Side-chain changes in a minibinder against a Burkholderiales cyclase domain protein

The target is an adenylate/guanylate cyclase domain-containing protein from Burkholderiales: MDKRSAVVINGKSVSIEWTRSAERALVDRSRPLVVELELYFSCLVKKFVRFHDEPAGRAAVGVGDKLMLCFRSVTSTACTMEVAERLGRQPETELDTAASKQFAPKRVRLNFRGGRWQGEFWM

The starting design is a 66-residue minibinder: SLEELVEAFLEALDKGEPDKAIEKLFELKKSSEQEDVKKELRKVGKEKFGFEYSDEQADDFLDAVQ

Nothing here is measured; all structures and effects on binding are computed.

The site is largely hydrophobic. In the binder's second helix, I22 and L25 rest against target F41 and F103. Its fourth helix sets Q57 against target L44 and F61 against target V45, while D63 forms a salt bridge with target K47. The neighboring target loop, at S42 and C43, offers backbone groups for hydrogen bonding. Each mutant is built on, and compared with, the best design so far, called the parent sequence.

1. In our computational screen, F51->L/D60->E/F61->D is predicted to weaken binding greatly. In the parent, loop residue F51 touches target M81, D60 grazes target V45 and K47, and F61 lies against target V45. The mutant has no reliable placement, so its contacts are unknown. A carboxylate facing valine is a plausible cost, although the three effects cannot be separated.

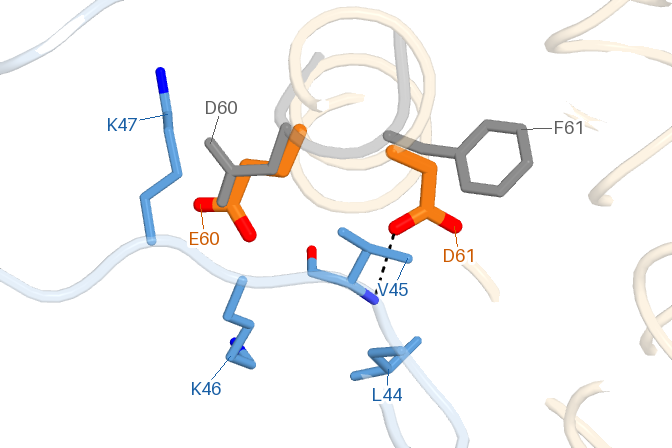
F61->D and D60->E near target V45 and K47, with old side chains gray, new ones orange and target residues blue. The close-ups each come from a single predicted structure, whose polar contacts are dashed; the text counts only contacts that most of the models share.

2. With D19->L/L25->W, the binder's predicted hold on the target loosens sharply. Both positions lie in the second helix, where D19 only brushes target L95 and T97 but L25 sits against target F41 and F103. No dependable complex emerges. The indole may be too large for the space that leucine occupies.

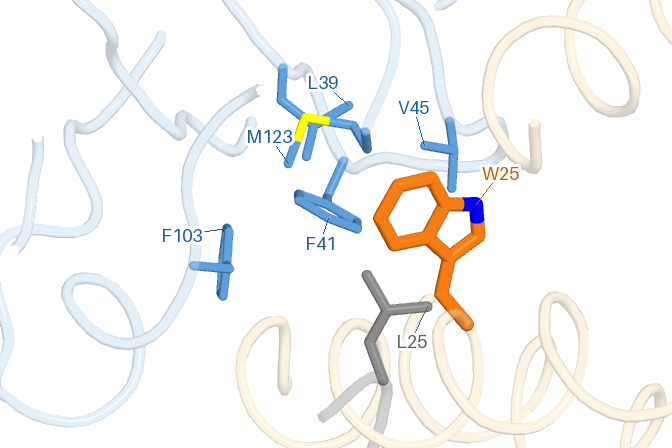
L25->W beside target F41 and F103.

3. Mutant F26->H/Y53->A/Q57->Y behaves in the model as a severely compromised binder. Parent F26 meets target Q102 and F103, and Q57 meets target L44. Loop residue Y53 hydrogen-bonds to the backbone of target C43 and touches target L44 and M81. The new arrangement is uncertain, but alanine has neither the reach nor the hydroxyl of tyrosine, which may contribute.

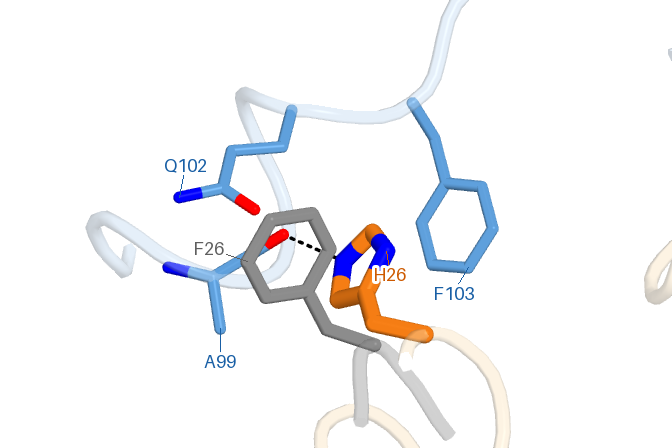
F26->H near target A99, Q102 and F103.

4. Incorporating F9->W/I22->D/Q57->Y is expected to reduce affinity greatly. F9, in the first helix, scarcely reaches target V45, whereas I22 nestles among target F41, L95, S100 and F103. The mutant cannot be placed with confidence. Burying aspartate in such nonpolar surroundings is a likely penalty, though the two enlarged side chains may add to it.

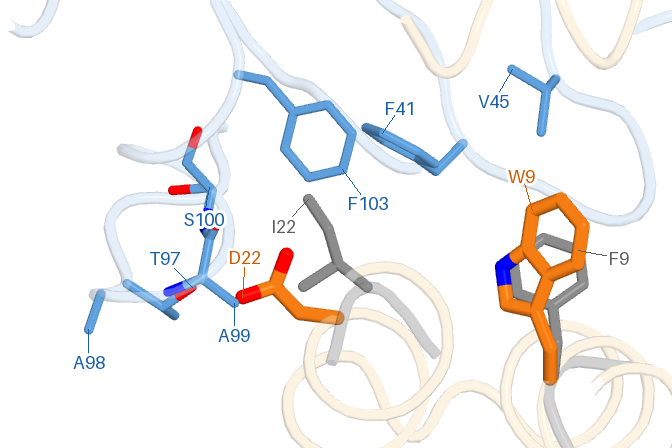
I22->D and F9->W near target F41, V45 and F103, with the mutant laid onto the parent's pose.

5. Predicted binding of the target after L25->W deteriorates. The bound geometry is again unresolved, but tryptophan alone is enough to do harm, perhaps by crowding target F41 and F103. The loss is smaller than in mutant 2, suggesting that D19->L carries a cost of its own there.

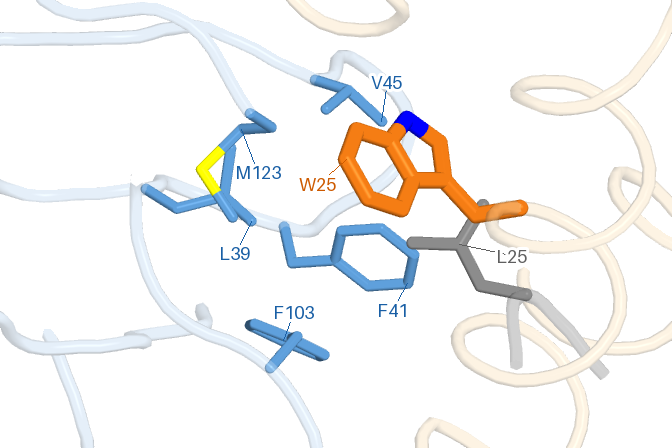
L25->W with target L39, F41, V45 and F103.

6. Our model estimates that I22->F/Q57->Y/A64->F greatly diminishes binding. I22 is already closely surrounded, while A64, in the fourth helix, lightly touches target L39, V45, F103 and M123. Two added rings may overfill this region, though there is no trustworthy complex to confirm it. Q57->Y again comes with other changes, so its share is unknown.

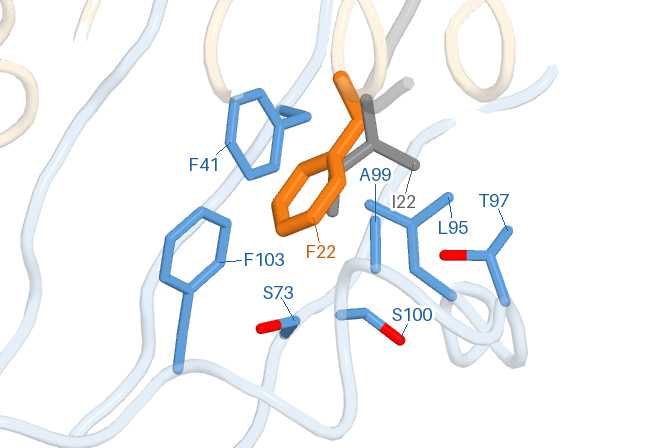
I22->F among target F41, L95, S100 and F103.

7. The screen predicts that L13->E/F51->K/D63->V weakens binding. Charges replace the nonpolar groups that touch target S42 and M81, from the first helix and a loop respectively. Valine also cannot reproduce the salt bridge from D63 to target K47. Without a credible placement for the mutant, any of these could be responsible.

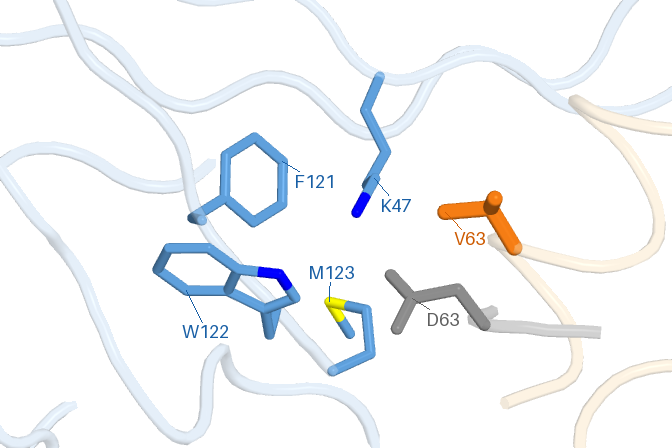
D63->V near target K47, W122 and M123.

8. With E23->F/Y53->V/D63->W, the modelled hold on the target becomes much looser. E23, in the second helix, only skims target A99. The other changes remove the groups that bond to the target C43 backbone and pair with target K47. Those losses, or the added aromatic bulk, may matter, but the mutant's contacts cannot be assigned.

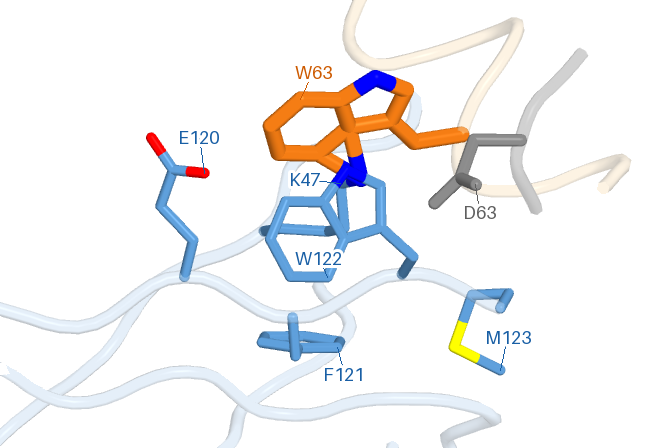
D63->W beside target K47, F121, W122 and M123.

9. Mutant L13->N behaves in the model as an improved binder. Leucine simply rests against target S42; asparagine keeps that contact and adds a hydrogen bond to its backbone. A small neutral amide thus appears well suited to this target loop. Elsewhere, binder F51 gains contact with target C43, and binder D63 with target W122. This mutant becomes the parent sequence.

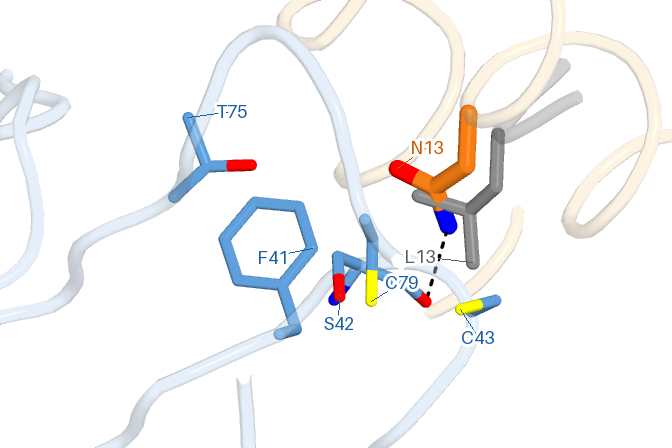
L13->N next to target F41, S42 and C43.

10. Incorporating S32->A/Q57->N/Q66->N is expected to reduce affinity substantially. Loop position 32 stays clear of the target with either residue. N57 retains contact with target L44 and adds a hydrogen bond to target E85, while the terminal N66 keeps a backbone hydrogen bond to target K106. The contacts do not explain the loss.

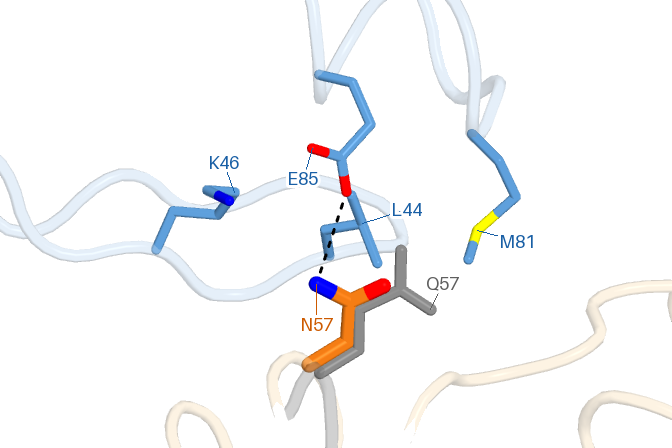
Q57->N near target L44, M81 and E85.

11. Computed binding of the target after D19->E/F51->M improves. E19 brushes target L95 and T97 just as aspartate does, and M51 gives up the contacts with target C43 and M81. Binder F9 and L41 now reach target L44, and N13 reaches target C43. However, N13 and Y53 lose their hydrogen bonds to the target backbone, and I22 leaves target L95. Repacking may outweigh these losses, but the contacts offer no clear account. Both changes enter the parent sequence.

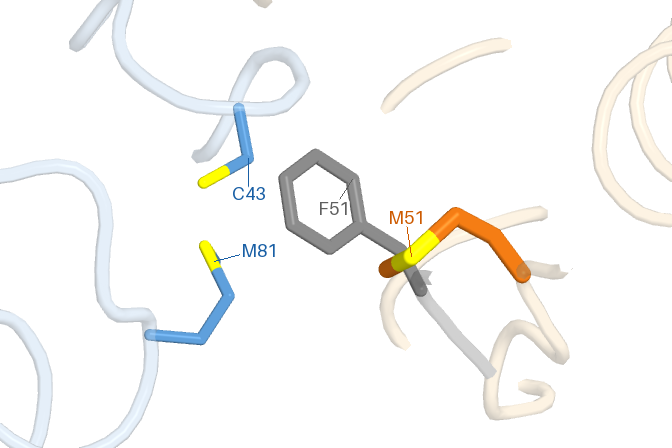
F51->M with target C43 and M81.

12. Our model estimates that P18->N/D63->N/A64->V boosts binding. Where A64 rests on target V45, V64 engages target L39, F41, V45 and F103. N63 gives up the salt bridge to target K47 and the hydrogen bond to target M123, and N18, in the second helix, keeps target L95 but leaves target T75. The binder shifts, restoring the N13 and Y53 hydrogen bonds and bringing I22 onto target A99, while F9 loses its packing. Valine plausibly fills a hollow too small for phenylalanine, although no mutant isolates it. All three changes are carried forward.

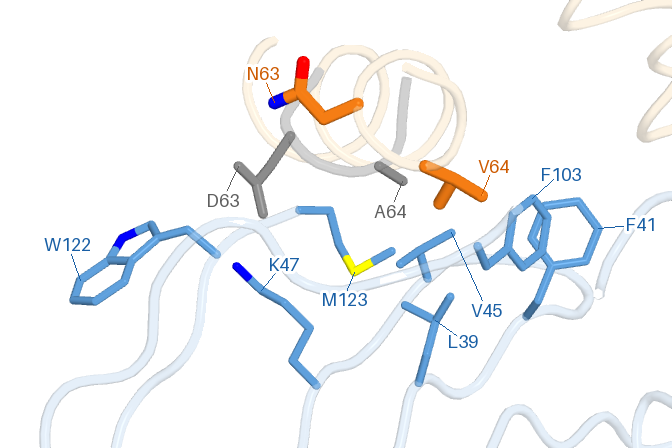
A64->V and D63->N near target L39, F41, V45, K47 and F103.

13. In the screen, F61->N/Q66->Y is predicted to weaken binding markedly. Parent F61 now spans target F41, C43, L44 and V45, a surface that the small, polar asparagine hardly reaches. Q66 hydrogen-bonds to the target A104 backbone and leans on target K106; tyrosine loses the bond and only grazes the lysine. Gains elsewhere, including a hydrogen bond from N18 to target T75, apparently fail to compensate.

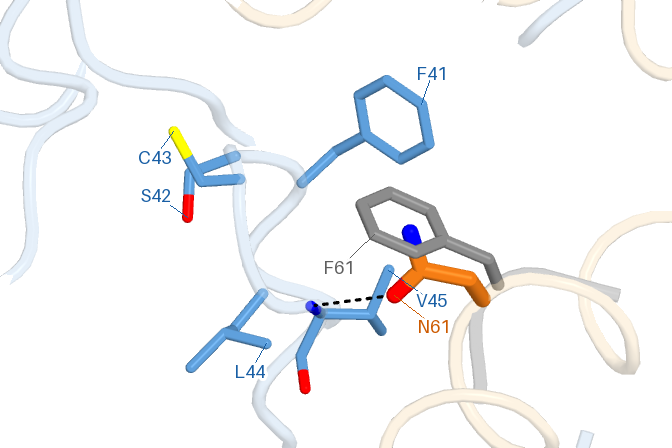
F61->N beside target F41, C43, L44 and V45.

14. With F26->K/S32->A/Q66->N, the predicted hold on the target loosens greatly. The binder moves, so that position 26 trades light contact with target A99 and Q102 for a glancing touch on target M123, and position 66 leaves target A104 and K106 for target W122. Position 32 remains uninvolved. L25 loses target F41 and I22 loses target A99 and S100, suggesting that displacement of the second helix is costly.

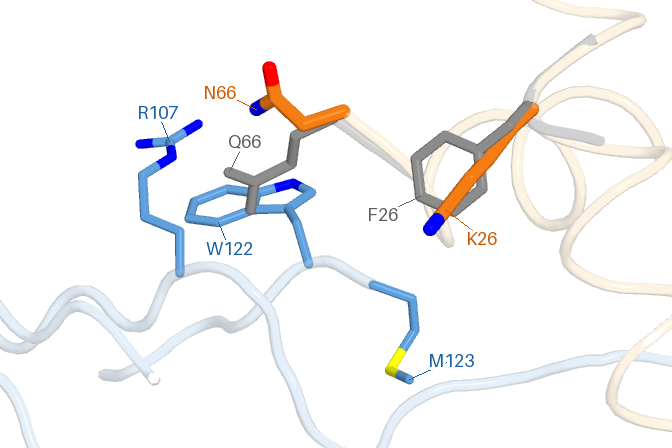
Q66->N and F26->K near target R107, W122 and M123, with the parent laid onto the new pose.

15. Mutant E17->D behaves in the model as a binder roughly equivalent to the parent sequence. Neither residue makes lasting contact with the target from this loop, and the charge is conserved, which probably explains the indifference. The change is not kept.

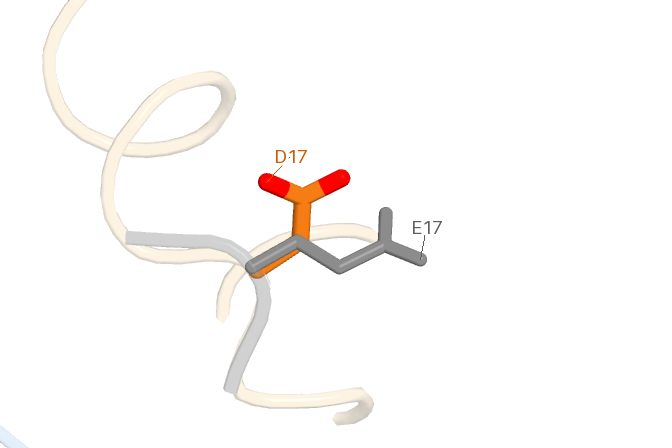
E17->D, with no target residue close enough to be drawn.

16. Incorporating E17->D/F26->K/K43->R is expected to reduce affinity sharply. Binder position 17 and third-helix position 43 stay off the interface, but K26 lies near the like charge of target K106. The binder shifts, moving N18 from target L95 to target F41 and F103 and drawing I22 off target A99 and S100. Since E17->D alone is about neutral and mutant 14 also shifts, F26->K is the likeliest cause, though it is never tested alone.

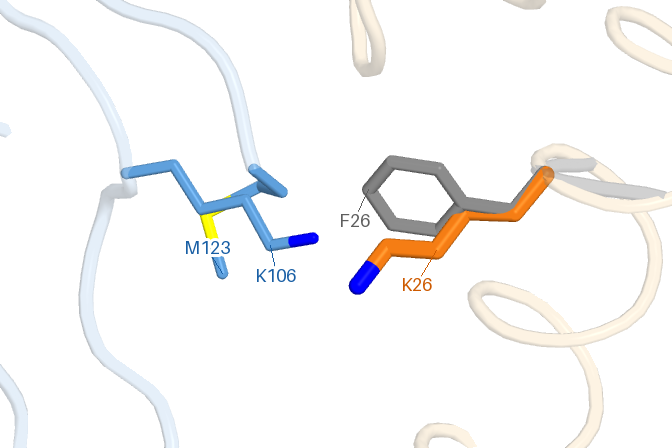
F26->K near target K106 and M123, with the parent laid onto the new pose.

The best design is mutant 12, which carries L13->N/P18->N/D19->E/F51->M/D63->N/A64->V. Its interface is confidently modelled, and it is predicted to bind far better than the starting design.

Its sequence is: SLEELVEAFLEANDKGENEKAIEKLFELKKSSEQEDVKKELRKVGKEKFGMEYSDEQADDFLNVVQ

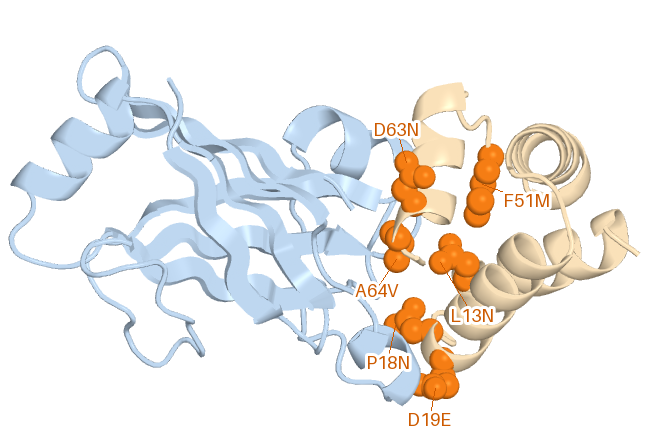
The final complex, with the target pale blue, the binder pale orange and side chains that differ from the start as orange spheres.

The predictions favor a binder that covers target F41, V45 and F103 with nonpolar side chains of matching size: isoleucine at 22, leucine at 25, phenylalanine at 61 and valine at 64. Around this core they favor neutral hydrogen-bonding groups, with binder N13, Y53 and Q66 reaching the target backbone at S42, C43 and A104, and binder Q57 reaching target E85. An aromatic ring at binder position 51 and a salt bridge from position 63 appear dispensable.

The clearest thing to avoid in the binder is tryptophan at 25. On the weaker evidence of combined changes, the predictions also disfavor charged or small polar residues at 22 and 61, aromatic bulk at 22 and 64, lysine at 26, and replacement of Y53, Q57 or Q66.